The target was a cupin domain-containing protein from Actinocorallia.

Target sequence: MSFVVHVADAVLEASGDGTAAAVLHEAGGVERGIWEIEPGTATDIEADEIFVVIEGRATIVIEDGPTLEVGPGDVCVFDKGARTTWHVHERLRKVYQITGSGG

Starting nanobody, numbered sequentially along the chain: QVQLVESGGALVQPGGSLRLSCAASGFTINPHVVRWYRQAPGKEREWVAGMVILLGSASYEDSVKGRFTISRDDARNTVYLQMNSLKPEDTAVYYCNVRRKSHYWGQGTQVTVSS

Here is the predicted structure of the unmutated complex.
């Protein structure tokens, strides 16, 4: 089924921890969707992921890796297993593709 | 502690059918994505089918398309894989995987298709 979604208008399902998401497509273990996080600090172990930031700003610290600054229009890529700390400065909304099973 | 438990695996003849079930024990999970994987001896685990819960859309690996159907029963908090026209190459341990924020995996159920 083909459709269009305006990212800023998308209705996301809250997780109760300051994040929300809507999955738009899944096939072959590849997931695409929209994700949002409120300002604050969060940690994660990342999947193989590419995303584009639509709104917001964050500093992403990768353990034993670079510190990334992301904002609207930026594309970010994570290798599977990257240990991250997100410092979210403004509510951030991204469009993502994740491959493989993450943690 | 959330655990997924697969059931329904059995020994069946070629051309037969099975329905696998995947149920959460102890807690209800409201997943975004539900998937079935399988692993044959000496092989990597491979994706078989997936469902985007909010859209109700399903996708299938080419070799099972038209034979397998993924579904969910909200009342029973259970995910199913209906497998029809089974072939010997479908022999594997089948795992369900659900994703909300985290991934949850079952321990698998053995499906054996042989004469």
């Amino acid at each position: 089924m083909s459709f269009v979604v305006h990212v800023a208008d998308a209705v996301l399902e809250a997780s109760g921890d300051g994040t929300a998401a809507a999955v738009l497509h899944e096939a072959g273990g590849v997931e695409r969707g929209i994700w949002e996080i409120e300002p604050g600090t969060a940690t994660d172990i990342e999947a193989d992921e590419i995303f584009v930031v639509i709104e917001g700003r964050a500093t992403i610290v990768i353990e034993d890796g670079p510190t990334l600054e992301v904002g609207p229009g930026d594309v970010c890529v994570f290798d599977k297993g990257a240990r991250t700390t997100w410092h979210v400065h403004e509510r951030l909304r991204k469009v993502y593709q994740i491959t493989g099973s993450g943690g | 502690q959330v655990q997924l438990v697969e059931s329904g695996g059995a020994l069946v003849q070629p051309g037969g059918s099975l329905r696998l079930s995947c149920a959460a024990s102890g807690f209800t999970i409201n997943p975004h994505v539900v998937r079935w994987y399988r692993q044959a001896p000496g092989k990597e685990r491979e994706w078989v089918a997936g469902m985007v819960i909010l859209l109700g859309s399903a996708s299938y690996e080419d070799s099972v398309k038209g034979r397998f159907t993924i579904s969910r029963d909200d009342a029973r908090n259970t995910v199913y894989l209906q497998m029809n026209s089974l072939k010997p190459e479908d022999t594997a341990v089948y795992y369900c995987n659900v994703r909300r924020k985290s991934h949850y995996w079952g321990q698998g159920t053995q499906v054996t298709v042989s004469s």

Every structure and binding outcome below was computed, not measured.

## Variant 1: H32L

In the binder's CDR1, His32 rested against target Glu13 and Val23. Replacing it with leucine left predicted binding about the same, so the starting design remained the current lead. Leu32 kept only the Val23 contact, suggesting that a nonpolar side chain was sufficient here.

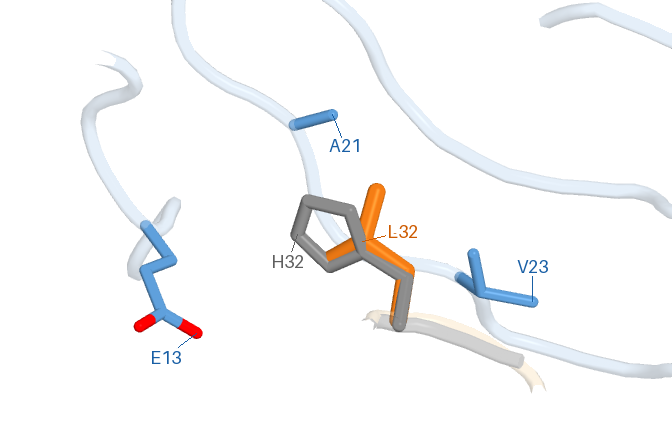
H32L near target Glu13, Ala21 and Val23, with the old side chain gray, the new one orange and target residues blue. Throughout, dashed lines are the polar contacts of just the one model drawn; the text goes by what most predictions agree on, which may be fewer bonds.

## Variant 2: R99H

Arg99 in CDR3 formed a salt bridge with target Glu31. With histidine there, the nanobody was predicted to bind far more weakly. His99 made a hydrogen bond to Glu31 instead, the pose shifted, and binder His103 lost target Gly102. A shorter, mostly neutral side chain probably could not replace arginine's reach and charge.

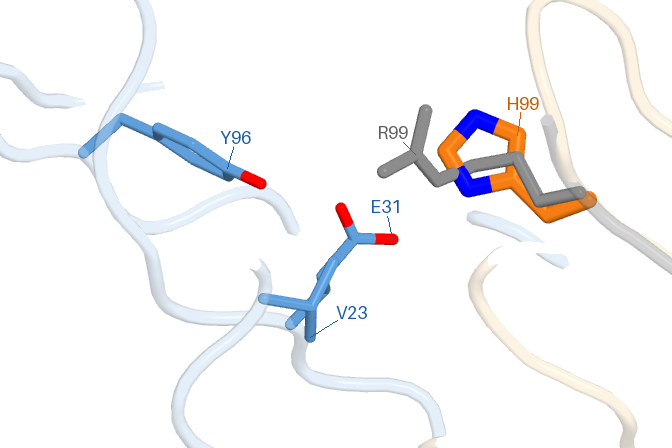
R99H beside target Val23, Glu31 and Tyr96.

## Variant 3: V33L, V52P, L55V

Binder Val33 touched target Val23, Glu26 and Glu31. In CDR2, Val52 touched target Val23, His25 and Glu26, and Leu55 met Phe3 and Leu24. The modelled interface deteriorated sharply, leaving no reliable placement. These nonpolar contacts may depend on exact shape, and proline could also have distorted the backbone.

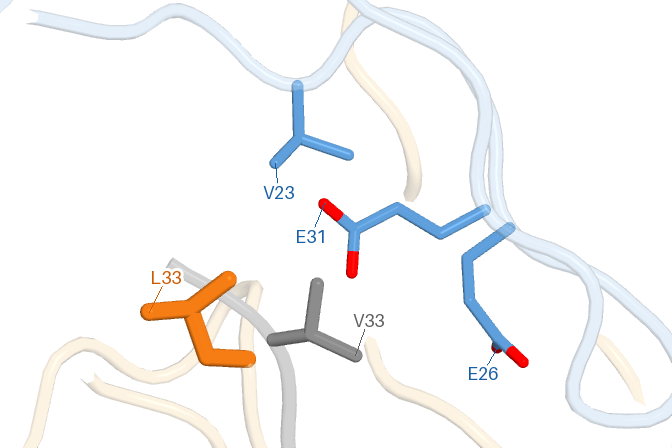
V33L overlaid on the earlier pose, near target Val23, Glu26 and Glu31.

## Variant 4: R99F, R100Y, H103N

In CDR3, Arg99 and Arg100 formed salt bridges with target Glu31 and Glu13, respectively, while His103 lay against Ser101 and Gly102. The edits were predicted to impair binding severely. No dependable pose emerged, plausibly because positive charges facing an acidic surface had been removed.

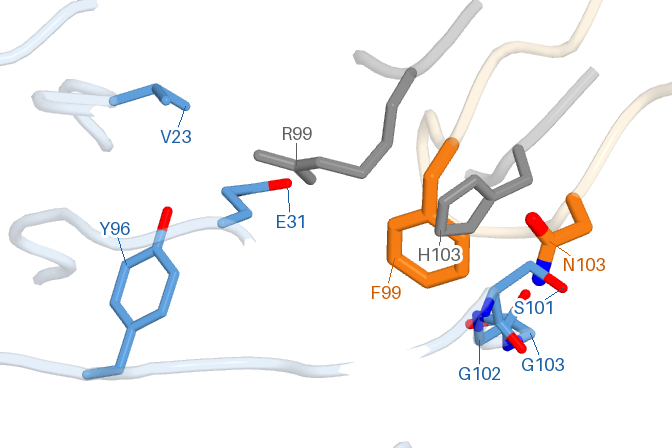
R99F and H103N overlaid on the earlier pose, near target Glu31, Tyr96 and Gly102.

## Variant 5: H103F

Binder His103 touched target Ser101 and Gly102, hydrogen bonding to the latter's backbone. Phenylalanine was predicted to improve binding, and this variant became the current lead. Phe103 gave up that bond but covered target Gly100 through Gly102, while framework Trp47 gained a hydrogen bond to target Glu26. The nonpolar ring probably suited the exposed backbone of this glycine-rich loop.

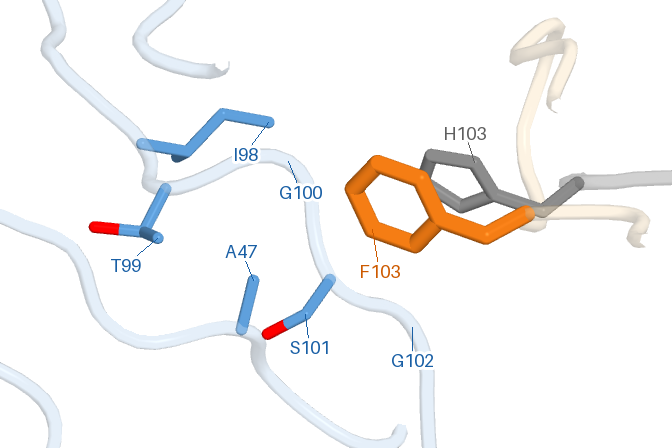
H103F beside target Ile98, Gly100, Ser101 and Gly102.

## Variant 6: H32Y, V52A, L54F

Binder His32 touched target Val23, Val52 met Val23, His25 and Glu26, and Leu54 leaned on Glu13. This variant underperformed badly in silico and could not be placed with confidence. Alanine may have left a gap against the target strand, or the larger rings may have crowded their neighbours.

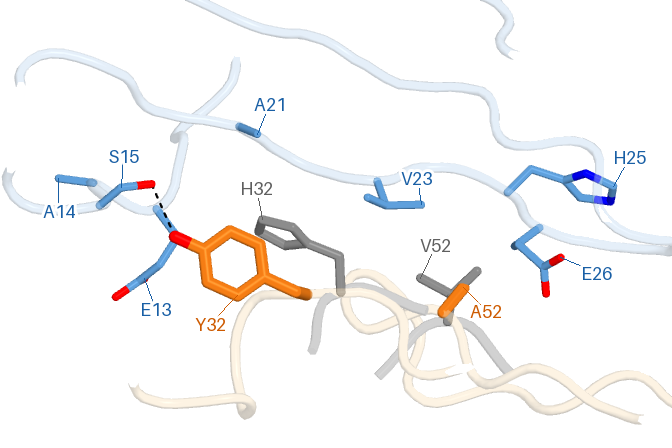
V52A and H32Y near target Glu13, Val23, His25 and Glu26.

## Variant 7: N30R

Asn30 in CDR1 had no consistent target contact. The arginine variant was expected to be a much weaker binder. Arg30 found no partner either, and binder His32, Arg35 and Arg99 lost packing against target Val23, Gly29 and Glu31, respectively. The effect appeared indirect, perhaps through a change in loop shape.

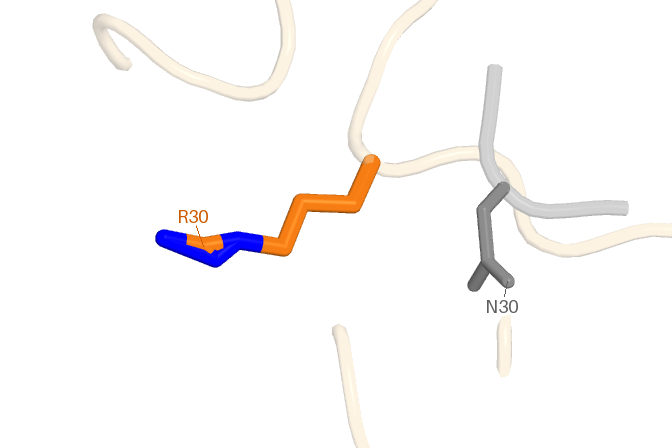
N30R with the earlier binder overlaid on the new pose and no target residue close enough to draw.

## Variant 8: R99H

In the current lead, Arg99 paired with target Glu31, touched Ile98 and hydrogen bonded to Tyr96. Histidine was again predicted to weaken binding greatly, this time without a credible pose. Binder Phe103 apparently could not compensate for losing the arginine.

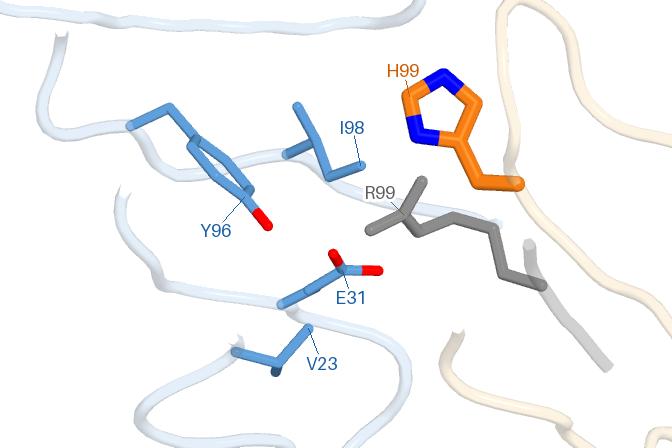
R99H among target Glu31, Tyr96 and Ile98.

## Variant 9: N97Q, R99Y, K101R

Within CDR3, Asn97 had no stable partner, Arg99 engaged target Glu31, Tyr96 and Ile98, and Lys101 paired with Asp17. The modelled interface deteriorated markedly. Gln97 and Tyr99 made hydrogen bonds to target backbone, and Arg101 paired with both Asp17 and Asp44. Those gains seemingly could not offset losing the Glu31 salt bridge and packing at target Val23, Leu24 and Gly29.

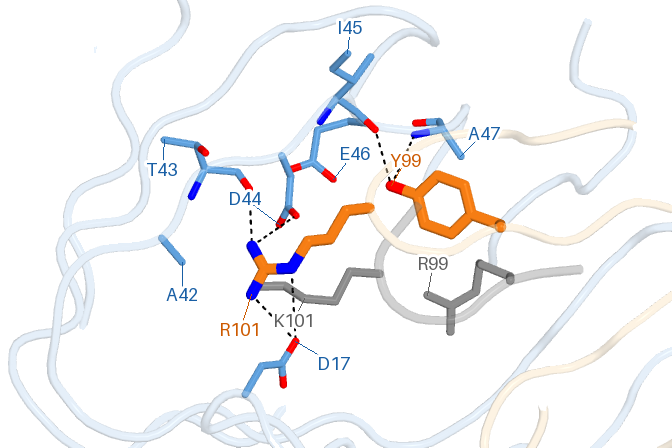
R99Y and K101R near target Asp17, Asp44 and Ile45, with the earlier binder overlaid on the new pose.

## Variant 10: I29L, N30R, H32L

Of these CDR1 residues, only His32 consistently touched the target, at Val23. The combination was predicted to bind more tightly and became the current lead. Leu32 kept that contact, Leu29 made none, and Arg30 now formed a salt bridge with target Glu13. Since N30R alone had fared poorly, the neighbouring edits may have helped position the arginine.

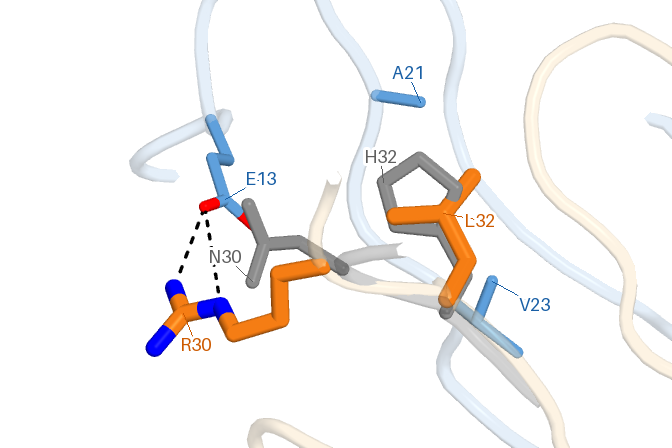
H32L and N30R near target Glu13, Ala21 and Val23.

## Variant 11: P31I, L54Q, S57T

Binder Leu54 grazed target Glu13, while Pro31 and Ser57 had no lasting contacts. This variant underperformed the current lead in silico. Gln54 and Thr57 only brushed target Ala22 and Met1, and binder Arg35 lost target Gly29. The contacts explained little, though removing proline may have loosened CDR1.

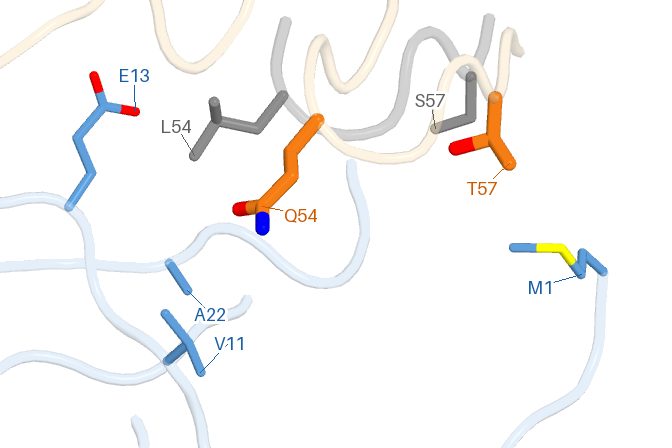
L54Q and S57T near target Met1, Glu13 and Ala22.

## Variant 12: L54Q, S57T, A58T

In CDR2, Leu54 skimmed target Glu13, and neither Ser57 nor Ala58 had a regular partner. These edits were predicted to improve binding and were carried forward. Gln54 lightly touched target Val11, Glu13 and Ala22, Thr57 brushed Met1, and Thr58 found no partner. Compared with variant 11, keeping Pro31, adding Thr58 or both presumably mattered, but the contacts did not show why.

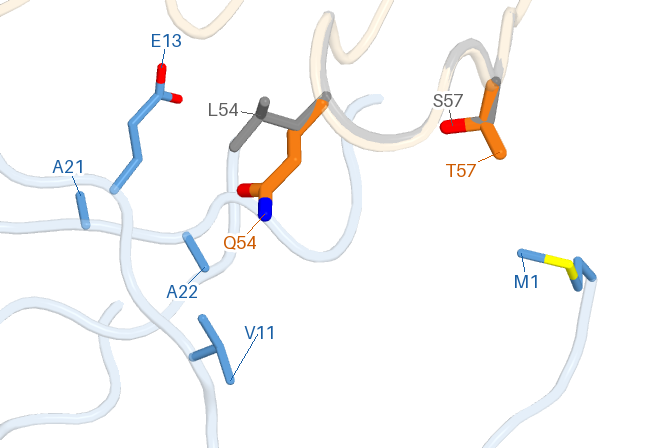
L54Q and S57T beside target Met1, Val11, Glu13 and Ala22.

## Variant 13: R35G, V52L, F103L

Binder Arg35 formed a salt bridge with target Glu26, Val52 sat against the same strand, and Phe103 covered Ile98 and Gly100 through Gly102. Predicted binding fell steeply, and no trustworthy pose remained. Losing the charge pair was one plausible cause, though either leucine could also have fitted poorly.

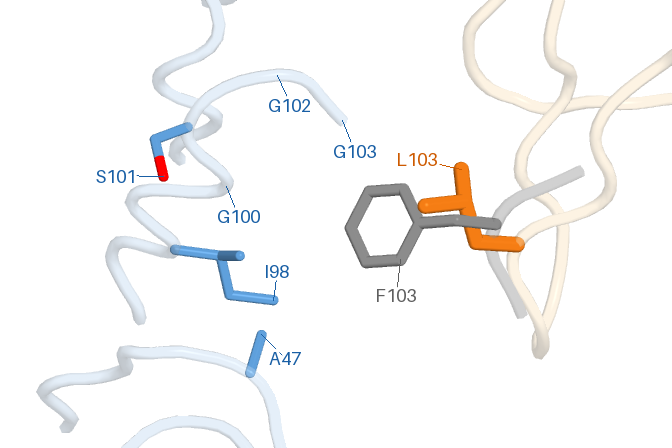
F103L near target Ile98, Gly100, Ser101 and Gly102.

## Variant 14: L32R, V33A, R99Y

Binder Leu32 touched target Val23, Val33 met Val23, Glu26 and Glu31, and Arg99 bonded to Glu31 and Tyr96. The variant was expected to be a weaker binder. Arg32 gained a salt bridge to target Glu13 and nearby hydrogen bonds, but Ala33 retained only Glu26, and Tyr99 touched only Ile98. The losses around Glu31 probably outweighed the gains.

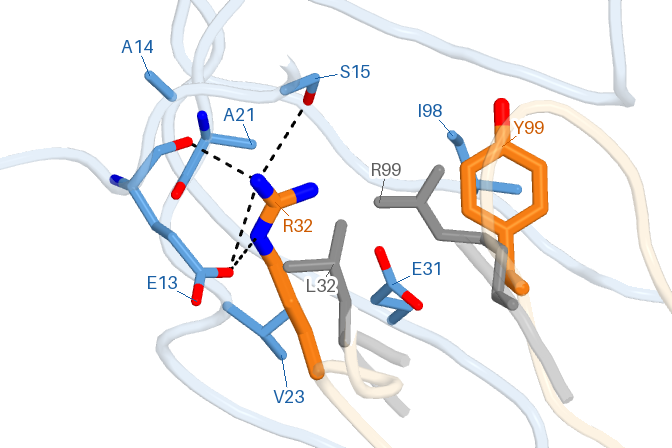
L32R and R99Y among target Glu13, Val23, Glu31 and Ile98.

## Variant 15: R35H, G50P, F103A

Binder Arg35 paired with target Glu26, which Gly50 just reached, and Phe103 covered Ile98 and the glycine-rich loop. The edits were predicted to impair binding heavily, with no reliable pose. Lost charge, lost aromatic surface and backbone strain from proline could each have contributed.

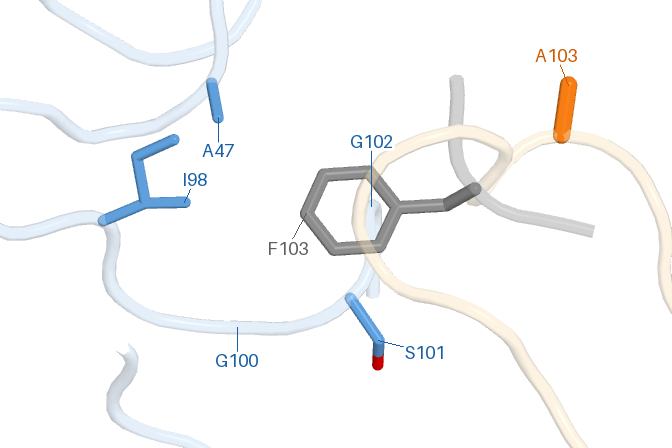
F103A overlaid on the earlier pose, near target Ile98 and Gly100 through Gly102.

## Variant 16: L29N, G50R, F103Y

In the current lead, Leu29 touched target Ser15, Gly50 grazed Glu26, and Phe103 lay along Ile98 and the glycine-rich loop. The variant fell far behind in silico and had no convincing placement. Arginine may have been too bulky for the glycine's space, although the other edits also made nonpolar contacts more polar.

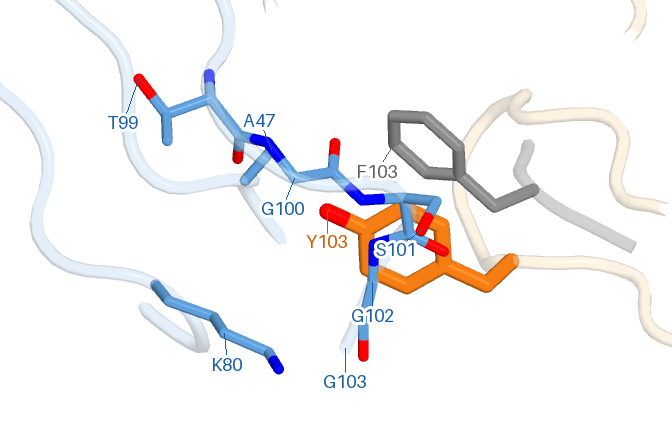
F103Y overlaid on the earlier pose, near target Ala47 and Gly100 through Gly102.

## Variant 17: L29I, L32Y, F103H

Binder Leu29 contacted target Ser15, Leu32 met Val23, and Phe103 spanned Ile98 and the adjoining loop. Much weaker binding was predicted. Ile29 lost its contact, Tyr32 left Val23 and only skimmed Ser15, and His103 kept just Gly100 and Ser101. Reduced hydrophobic packing was the likely cost, consistent with variant 5.

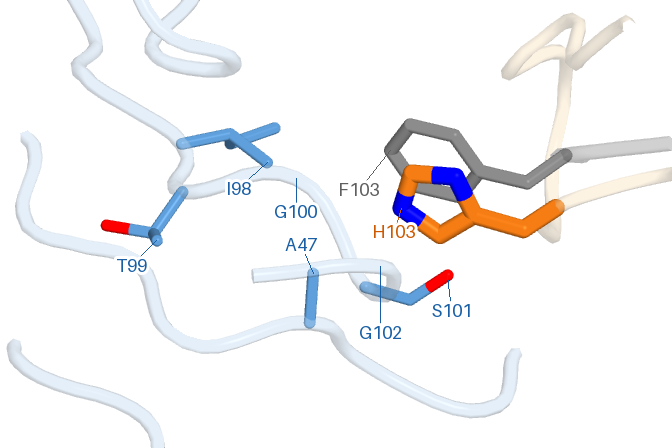
F103H beside target Ile98, Gly100, Ser101 and Gly102.

## Variant 18: R35S, V52E, S59H

Binder Arg35, Val52 and Ser59 converged on target Glu26 through a salt bridge, packing and hydrogen bonds, respectively. The modelled interface deteriorated greatly. Ser35 scarcely reached Glu26, and His59 touched it without hydrogen bonding. Glu52 bonded to its backbone, but adding negative charge near that glutamate while removing its positive partner was probably unfavorable.

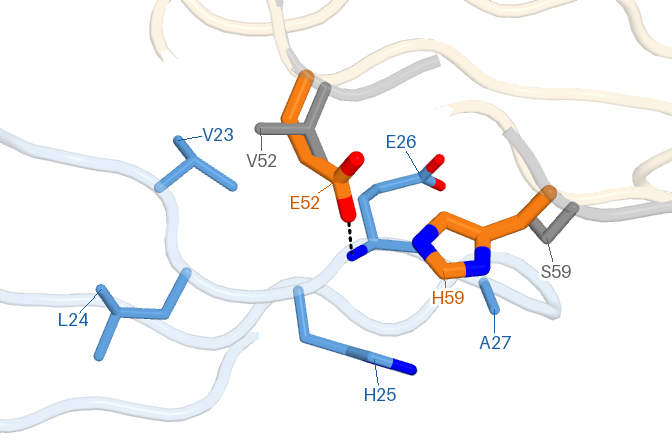
V52E and S59H along target Val23 through Ala27.

## Variant 19: V52A, S59N, R99F

Binder Val52 touched target Val23, His25 and Glu26, Ser59 hydrogen bonded to Glu26, and Arg99 held Glu31 and Tyr96. This variant was predicted to bind far more weakly. Ala52 reached only Val23, Asn59 kept the bond to Glu26's backbone but not its side chain, and Phe99 merely grazed Glu31. Poorer pairing with both glutamates likely contributed.

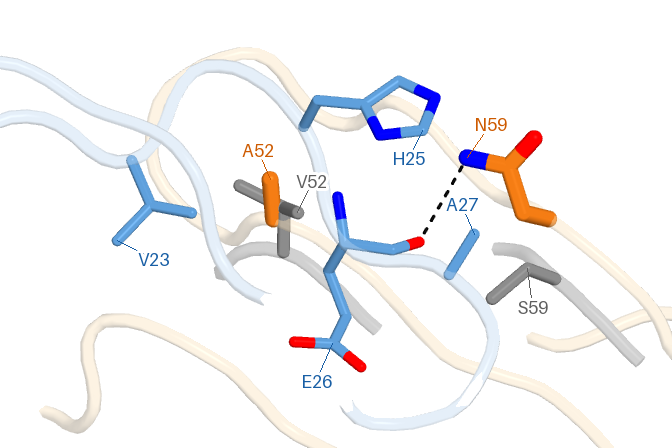
S59N and V52A near target Val23, His25, Glu26 and Ala27.

## The final design

Variant 12 was the best overall and was predicted to bind far more tightly than the start. It carried I29L, N30R, H32L, L54Q, S57T, A58T and H103F.

Final sequence: QVQLVESGGALVQPGGSLRLSCAASGFTLRPLVVRWYRQAPGKEREWVAGMVIQLGTTSYEDSVKGRFTISRDDARNTVYLQMNSLKPEDTAVYYCNVRRKSFYWGQGTQVTVSS

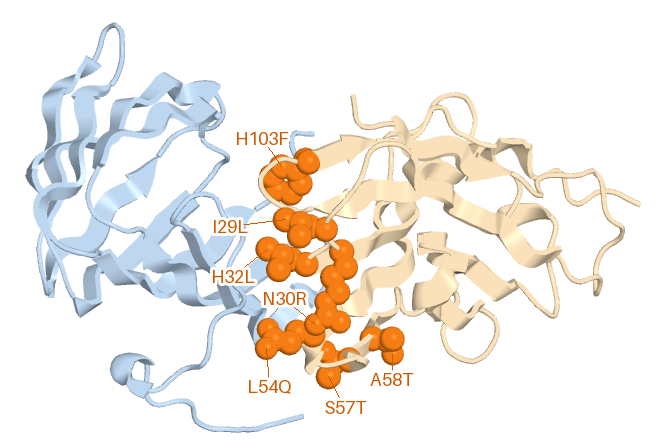
The final complex, with the target pale blue, the binder pale orange and the changed side chains as orange spheres.

## What this target wants

The predictions favored positive side chains facing the target's acids: binder Arg35 at Glu26, Arg99 at Glu31, Lys101 at Asp17 and, alongside Leu29 and Leu32, Arg30 at Glu13. They also favored aliphatic residues at binder positions 32, 33 and 52 around target Val23, hydrogen bonds from binder Trp47 and Ser59 to target Glu26, and binder Phe103 against target Ile98 and the glycine-rich loop. Single edits supported Arg99 and Phe103 directly, while the rest was inferred from contacts and combined edits.

The predictions disfavored every variant that replaced binder Arg35, Arg99, Val33, Gly50, Val52 or Phe103, even when new contacts appeared. They favored keeping that core of salt bridges and close packing intact while adjusting the loops around it.